Nanobody substitutions against a DjlA N-terminal domain-containing protein

Target sequence: MDHYLKDLKMSVYEDGSIDESEVKTLRSVLARGLGRDEVQVLLDINTILSGSDYPSSFEDLFVDSLTTFALDGGTTISDDTWAWLKGHLLRDGTVDDLERKALQAIRAAAESVPDDLAALAG

Starting nanobody (VHH): QVQLQESGGGLVQAGGSLRLSCAASGSTDSIIDMGWYRQAPGKEREFVAAILSSGLEFYADSVKGRFTISRDNAKNTVYLQMNSLKPEDTAVYYCAVRTKGGGGKRYWGQGTQVTVSS

Backbone model:
Amino acid sequence: MDHYLKDLKMSVYEDGSIDESEVKTLRSVLARGLGRDEVQVLLDINTILSGSDYPSSFEDLFVDSLTTFALDGGTTISDDTWAWLKGHLLRDGTVDDLERKALQAIRAAAESVPDDLAALAG
Amino acid sequence: QVQLQESGGGLVQAGGSLRLSCAASGSTDSIIDMGWYRQAPGKEREFVAAILSSGLEFYADSVKGRFTISRDNAKNTVYLQMNSLKPEDTAVYYCAVRTKGGGGKRYWGQGTQVTVSS
């Protein structure tokens, strides 16, 4: 698993793109476990693809996975999880459009969210 | 805009080492990756190594195990430690950065010459 995800990130970096087959495989890998390491893979791929086109299936995977991760089977995002996620989203400045869509999805699915999450979501 | 200043190039014998540095200035808060490319005479510019803001490192196959990229975020500086140098590594080495939302646009340094003699 670690080798596959490392190889995928290198392939996406080299090509400047991710295709439908890679998204499908990535989705099946992430279905086995979706923790901070797996979310970091998604964040890295989104960073690599910054300003490039990507399939809507990657957008869906990104948004669905961050939402599932954030709520962790509950109705709110914990302070620890939000601190971790915020720190990684803001590392290179402001959130991008896909990251914002993920924050909007979290806000829509949660009963409540931190004020700064809501502000970043817009 | 982002401005880049490379240093550390020079002449070295095969098997030797060099360390390249590249300092970024200007609008640096949106830098998403920093890296190195090289161009030998008569050849296309080719990827060498890059490091993302997350710390993720990428290497071309030809340099894996010999070159190490690192980044000092406080100084907006990227380094390339080049060990076990070969004559085939001879090239002008260019620092490159990308910024968030830039559509793949890279900002390039002026280049620094690395010459590896046999």

The target was a co-chaperone DjlA N-terminal domain-containing protein from Rhodospirillales, possibly just one domain of it. Numbering is sequential along each chain and follows no antibody scheme. All structures and binding effects here were computed rather than measured, so they may be mistaken.

The site spanned helices and loops. On the helices, the binder's Phe47, Ala50, Leu52, Leu56 and Phe58 covered a patch formed by target Lys9, Met10, Tyr13, Asp44 and Ile48. Binder Ser54 hydrogen-bonded to Asp44, and Arg98 to the Ile48 backbone. At a target loop, binder Ile32 lay against Asp92 and Ser53 against Arg91, while binder Lys100 formed salt bridges with Asp92 and nearby Glu99. Each trial was made from, and compared with, the working design, meaning the best so far.

Trial 1. S30D, R98H and R106L together gave a large predicted loss. The binder's Ser30 and Arg106 had only grazed the target, whereas Arg98 in CDR3 had bonded to the backbone of target Ile48. Histidine may be too short to do that, but the variant could not be placed reliably, so its contacts were unknown.

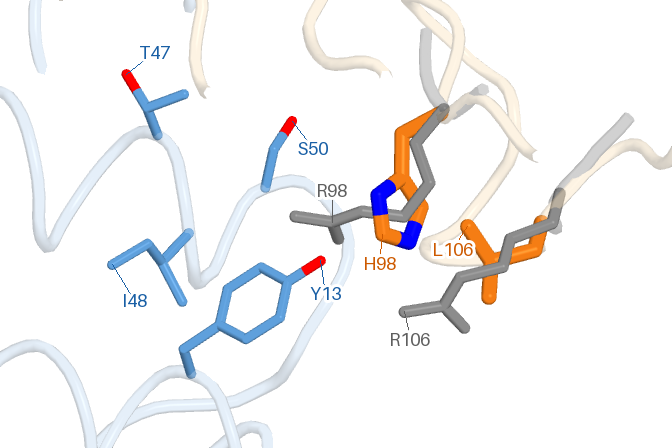
R98H and R106L laid onto the earlier pose, with old side chains gray, new ones orange, and target Tyr13, Thr47, Ile48 and Ser50 blue. Throughout, dashed lines are the polar contacts of just the one model drawn; the discussion ignores those that don't recur across predictions.

Trial 2. With S54G and F58E, both in CDR2, the binder scored far below the working design. Phe58 had covered target Lys9, Met10, Tyr13 and Ile48, and Ser54 had bonded to Asp44. No dependable binding mode emerged. Burying a carboxylate in that largely nonpolar patch was probably costly, and glycine also removed the hydroxyl at 54.

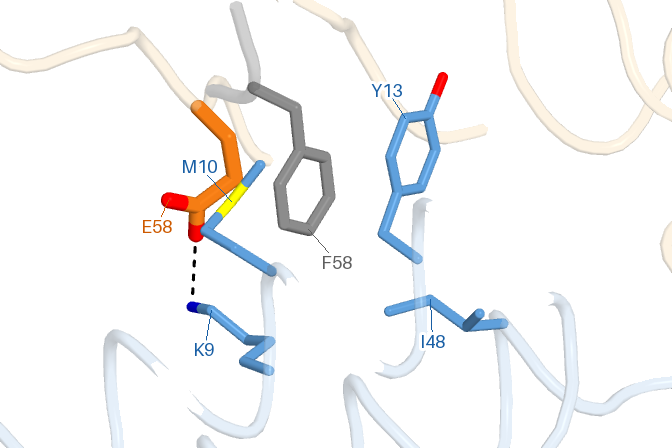
F58E beside target Lys9, Met10, Tyr13 and Ile48.

Trial 3. Combining D33M, G103D and G104L produced a large predicted loss. The original residues had only brushed target Tyr13, Gly51 and Ser50, respectively, and the new complex was uncertain, so contacts explained little. CDR3 may have needed the flexibility of its glycines, or CDR1 its acid at 33.

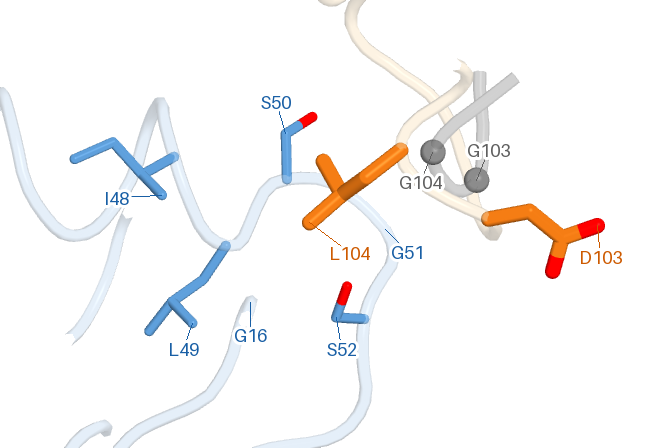
G103D and G104L near target Ile48, Ser50 and Gly51.

Trial 4. D33F, L56W and F58I scored far below the working design. Leu56 had rested on target Lys9 and Asp44, beside the patch under Phe58. All three replacements were hydrophobic, yet no convincing fit was found. Shape may have mattered, since isoleucine lacks a broad aromatic face and tryptophan needs much more room than leucine.

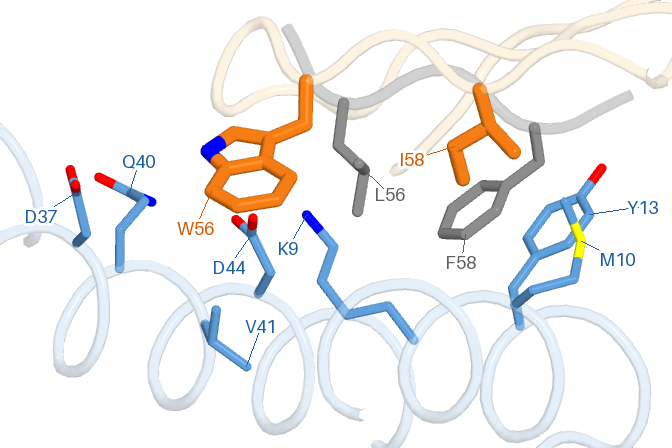
L56W and F58I with target Lys9, Met10, Tyr13 and Asp44.

Trial 5. Pairing D33Y with S53D led to a large predicted loss. Ser53 had sat against target Arg91, and Asp33 at the edge of Tyr13. An acid at 53 could in principle pair with Arg91, but it might also be repelled by neighboring Asp92. The variant's placement was too doubtful to separate that from the added bulk at 33.

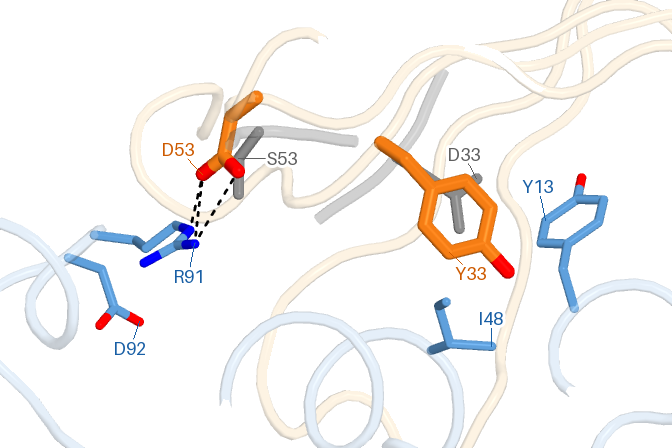
S53D and D33Y with target Tyr13, Arg91 and Asp92.

Trial 6. The variant carrying D33Y, L56N and G101N scored far below the working design. It had no well-defined position on the target. Asparagine offers less nonpolar surface than Leu56 had laid against target Lys9, although losing the acid at 33 or stiffening CDR3 near target Ser50 could also have contributed.

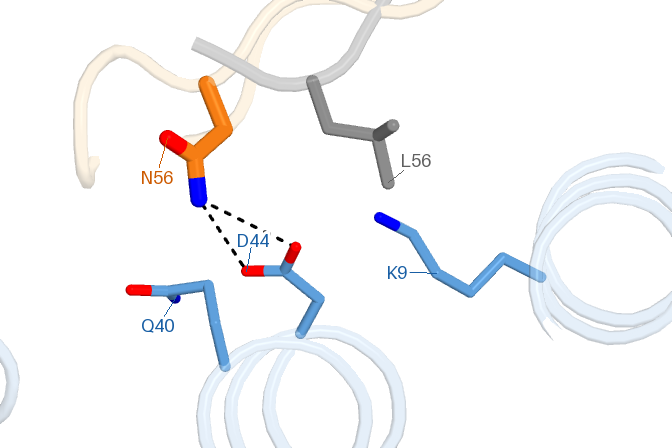
L56N beside target Lys9, Gln40 and Asp44.

Trial 7. I32Y, D33I and G103T brought a large predicted loss. Ile32 had leaned on target Asp92, while the other two positions made only glancing contacts. A bulky ring next to a branched, uncharged residue may have fitted CDR1 poorly, though no trustworthy complex was available to confirm it.

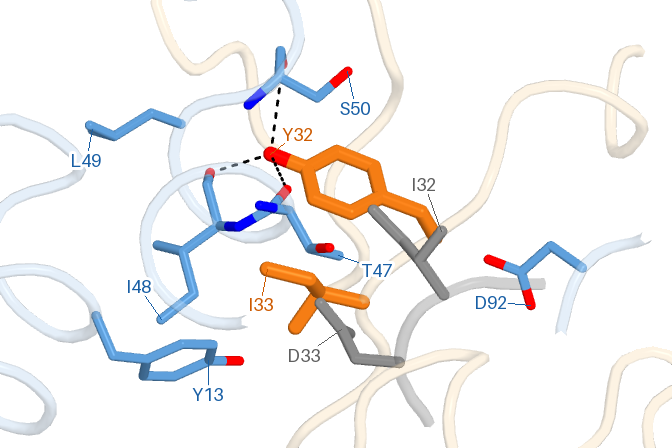
I32Y and D33I with target Tyr13, Thr47, Ile48 and Asp92.

Trial 8. After L52P, R98G and G104Y, the binder scored far below the working design. Leu52 and Arg98 had both held target Ile48, one by packing and the other through its backbone, and the variant found no clear docking position. Glycine has no side chain to replace arginine's bond, and proline may have distorted CDR2.

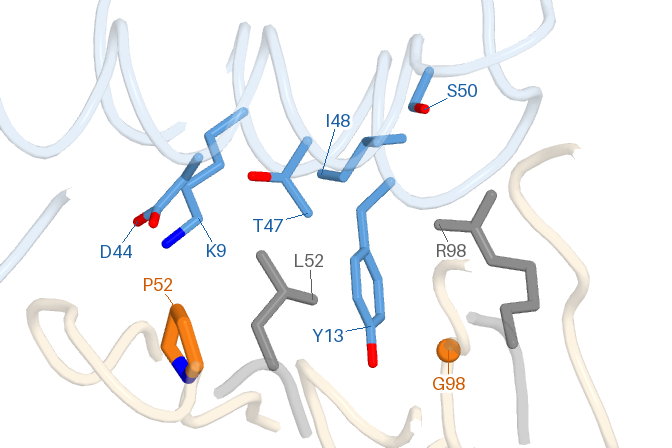
L52P and R98G around target Asp44, Thr47 and Ile48.

Trial 9. S30R plus A50I resulted in a large predicted loss. The methyl group of Ala50 had sat directly against target Tyr13, so isoleucine plausibly crowded that ring. With the new arrangement unresolved, an effect of the long arginine at 30, where serine had skimmed target Asp92, could not be excluded.

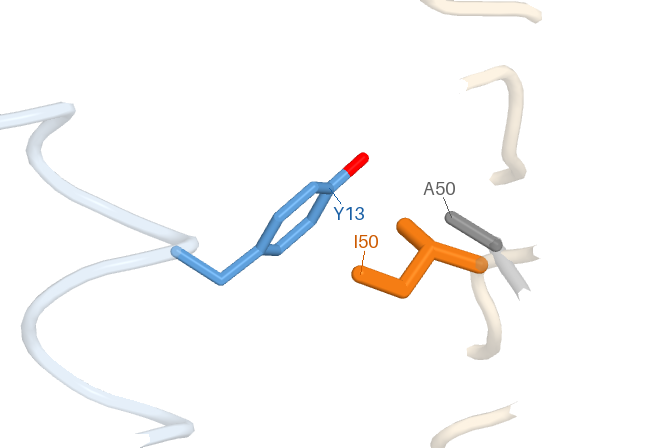
A50I next to target Tyr13.

Trial 10. I32N and K100Q scored below the working design. Lys100 had bridged to target Asp92 and Glu99, bonded to the Thr94 backbone and touched Asp96, whereas neutral Gln100 merely brushed Ser50. Asn32 left Asp92 and only grazed Ile48 and Ser50. The binder shifted, gaining links from its Asp33 to Tyr13 and its Asp61 to Lys6, but losing those from Ser54 to Asp44 and Leu56 to Lys9. The lysine's charge had probably helped anchor it at the acidic loop.

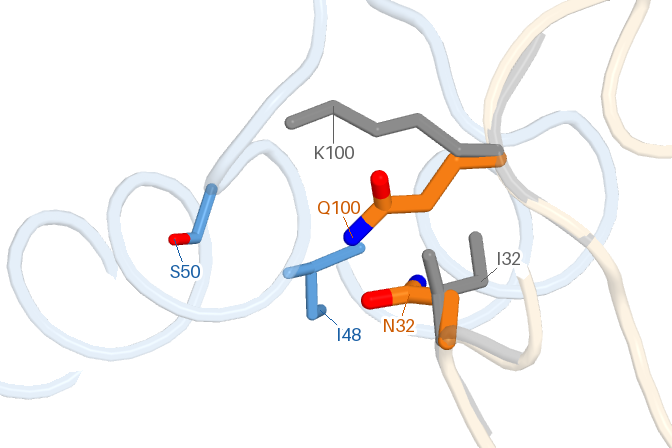
K100Q and I32N near target Ile48 and Ser50, with the old binder laid onto the new pose.

Trial 11. For S54L, R98H and G103L, the predicted loss was large. Two hydrogen-bonding residues changed at once: Ser54, the partner of target Asp44, and Arg98, the partner of the Ile48 backbone. The variant could not be positioned with confidence, but a leucine side chain would offer that carboxylate nothing to bond with.

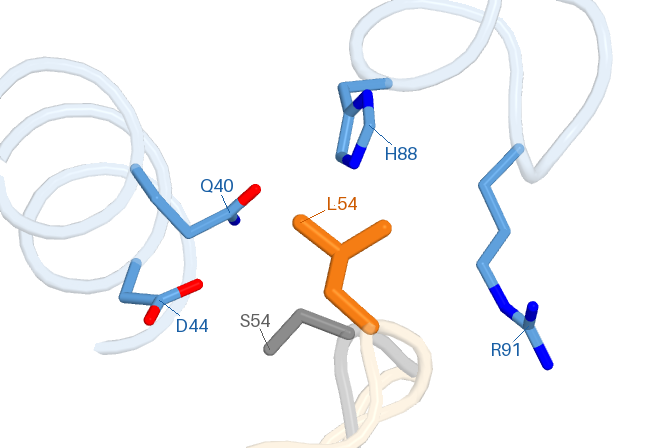
S54L among target Gln40, Asp44, His88 and Arg91.

Trial 12. L56I, Y59N and K100R left the binder scoring far below the working design. Two of these were conservative, and Tyr59 had scarcely reached target Met10, yet no reliable complex formed in the model. Arginine's broad tip may not have fitted where lysine met target Asp92, Thr94 and Glu99, though the CDR2 substitutions could equally have been responsible.

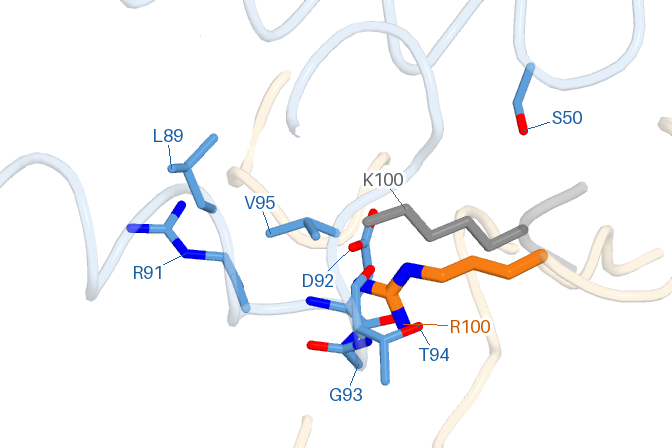
K100R laid onto the earlier pose, near target Leu89, Asp92, Thr94 and Val95.

Trial 13. D29H, R98M and R106L amounted to a large predicted loss. Asp29 and Arg106 had been peripheral, which made position 98 the likeliest cause. Methionine keeps much of arginine's length but cannot donate its hydrogen bond to the target's Ile48 backbone. The variant's own contacts remained uncertain.

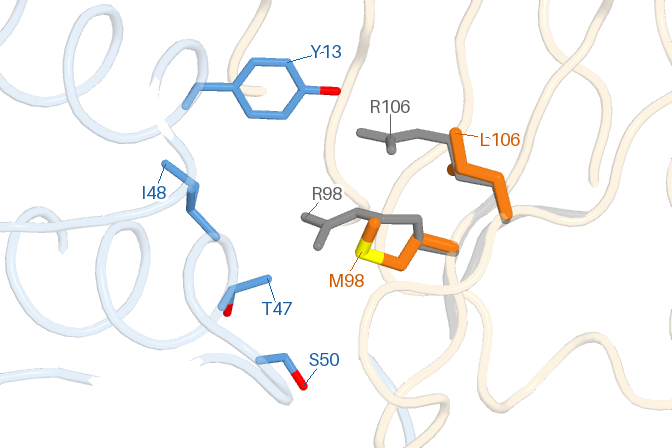
R98M and R106L laid onto the earlier pose, beside target Tyr13, Thr47 and Ile48.

Trial 14. With D33F, R98F and R106M, the design scored far below the working one. Three charged residues near target Tyr13 and Ile48 became hydrophobic, and no credible placement remained. Extra nonpolar surface apparently did not compensate for the polar groups removed, including the donor to the Ile48 backbone.

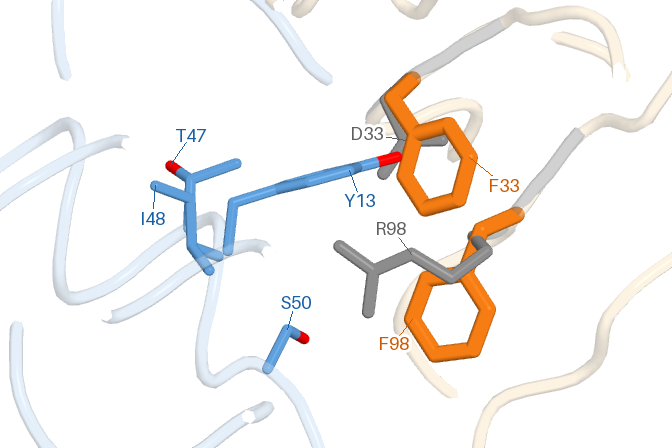
R98F and D33F laid onto the earlier pose, with target Tyr13, Ile48 and Ser50.

Trial 15. L52V together with S53Y gave a predicted loss. The shorter Val52 gave up target Ile48 and hardly reached Thr47, while Tyr53 left Arg91 to pack against and bond with Ser50. In the shifted complex, binder Asp33 and Arg106 gained hydrogen bonds to Tyr13, but Lys100 lost its links to Thr94 and Glu99, and binder Lys64 approached the like-charged target Lys6. Those costs seemed to outweigh the new bonds.

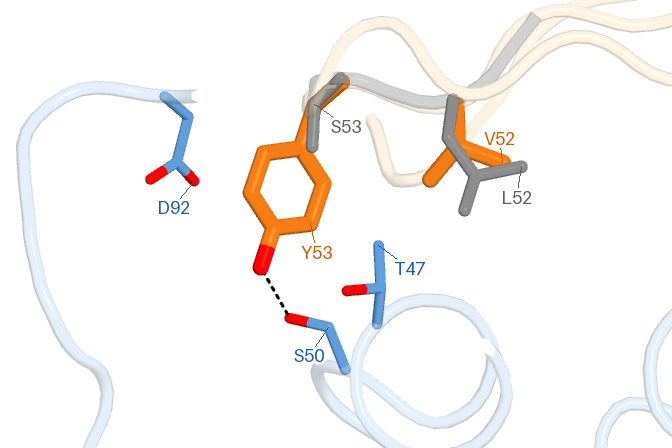
S53Y and L52V near target Thr47, Ser50 and Asp92, with the old binder laid onto the new pose.

Trial 16. D29L and L56F scored above the working design, and both were carried forward. Where Leu56 had touched target Lys9 and Asp44, Phe56 lay against Lys6 and Lys9, whose long, positively charged side chains can suit an aromatic face. Leu29 made no lasting contact, but neighboring Ser30 gained a hydrogen bond to the backbone of target Asp92. Removing an acid near Asp92 may have helped, so neither substitution could take sole credit.

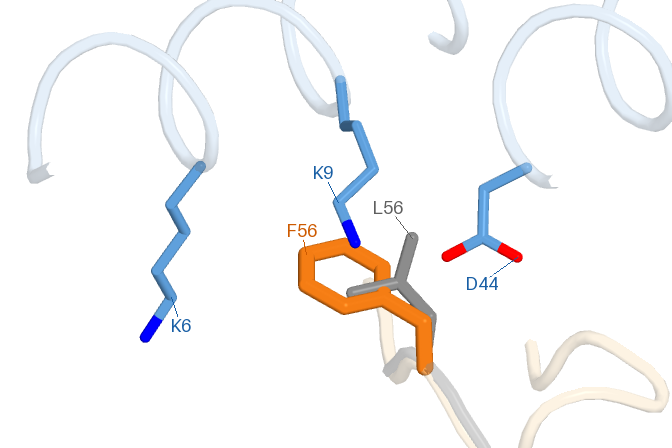
L56F with target Lys6, Lys9 and Asp44.

Trial 17. S53Y, F56E and K100H, made on the new working design, caused a large predicted loss. Glu56 formed salt bridges with target Lys6 and Lys9 but also sat near the like-charged Asp44. Tyr53 kept the Arg91 contact without serine's bond to Asp92. His100 lost the lysine's hold on Asp92, Thr94, Val95, Asp96 and Glu99, and binder Ser30 and Ile32 also let go of Asp92. Several added contacts on the helices apparently could not offset the weakened hold on the loop.

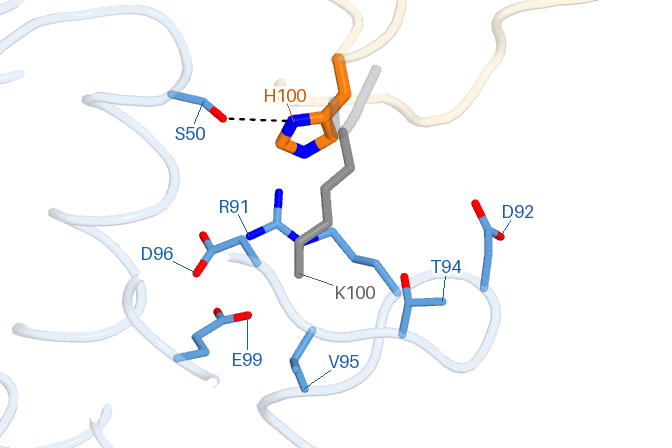
K100H with target Arg91, Asp92, Thr94 and Glu99.

Trial 18. The pair I32Q and R106I scored below the working design. Ile32 had by now been touching target Thr47 and Asp92, and Gln32 kept Thr47 but exchanged Asp92 for Ile48. Ile106 lost arginine's faint contact with target Tyr13. These modest changes did not clearly explain the result, though a polar amide may be a poor neighbor for Ile48.

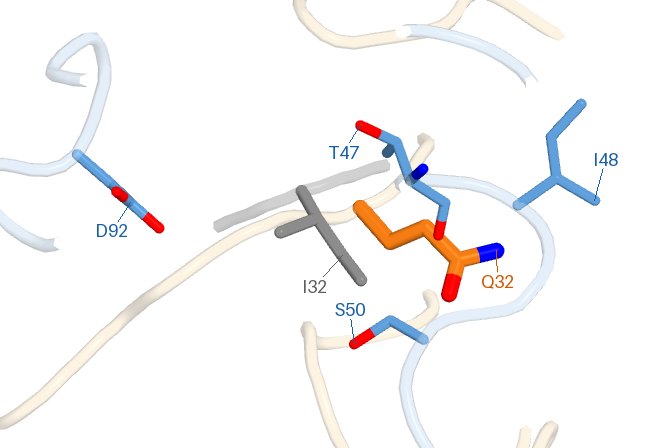
I32Q among target Thr47, Ile48, Ser50 and Asp92.

Trial 19. D33E, S53V and Y59L yielded a predicted gain, and all three were kept. Asp33 had made no stable contact in the working design, whereas Glu33, one carbon longer, packed against target Tyr13 and hydrogen-bonded to it. Val53 stayed on Arg91 without serine's bond to Asp92, and Leu59 had no steady partner. Binder Leu52 gained Thr47, while Ile32 and Lys100 stopped packing on Asp92, and Ala50 on Tyr13. Glutamate's reach was a plausible cause of the gain, but it was not tested alone.

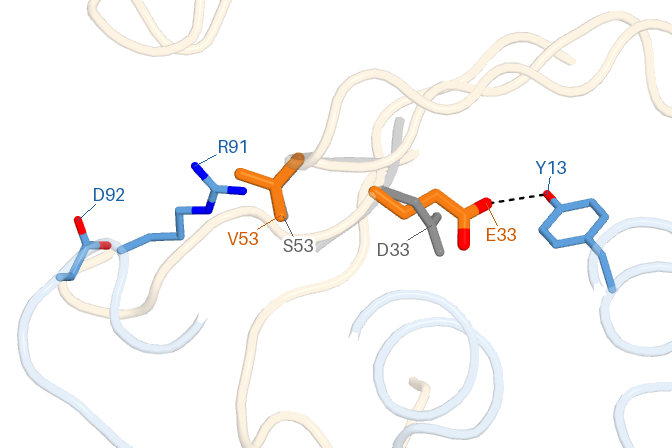
S53V and D33E with target Tyr13, Arg91 and Asp92.

The best design overall came from trial 19 and carried D29L, D33E, S53V, L56F and Y59L. It scored far above the start, with a confidently modelled interface.

Final sequence: QVQLQESGGGLVQAGGSLRLSCAASGSTLSIIEMGWYRQAPGKEREFVAAILVSGFEFLADSVKGRFTISRDNAKNTVYLQMNSLKPEDTAVYYCAVRTKGGGGKRYWGQGTQVTVSS

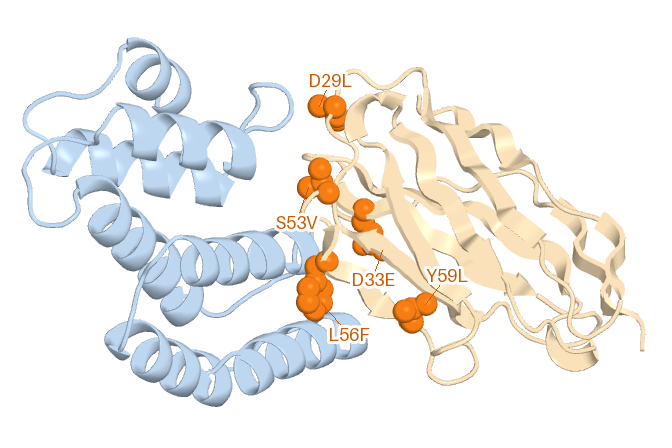
The whole final complex, with the target pale blue, the binder pale orange and the side chains that differ from the start as orange spheres.

Because every trial combined substitutions, what this target wants at any one position remains an inference. On the helices, the predictions favored phenylalanine at binder position 56 against target Lys6 and Lys9, Phe58 over Met10, Tyr13 and Ile48, and Leu52 across Asp44, Thr47 and Ile48. Target Tyr13 was best served by the binder's framework Phe47 and a glutamate at 33, with a small alanine retained at 50.

For polar anchors, they favored binder Ser54 bonding to Asp44 and Arg98 reaching the target backbone, at Thr47 in the final model. They also favored lysine at 100, which ended up bonded to the backbones of target Leu89 and Thr94, packed against Val95 and paired with Glu99. Compact binder residues completed the interface: Ser30 on Asp92, Ile32 on Thr47 and Val53 on Arg91.

The predictions disfavored combinations that replaced the binder's Arg98, Lys100, Phe58, Leu52, Ser54 or Ile32, put an uncharged residue at 33, enlarged Ala50 or substituted the CDR3 glycines. New hydrogen bonds and salt bridges elsewhere brought no predicted gain in any design where position 100 lost its hold on the acidic loop.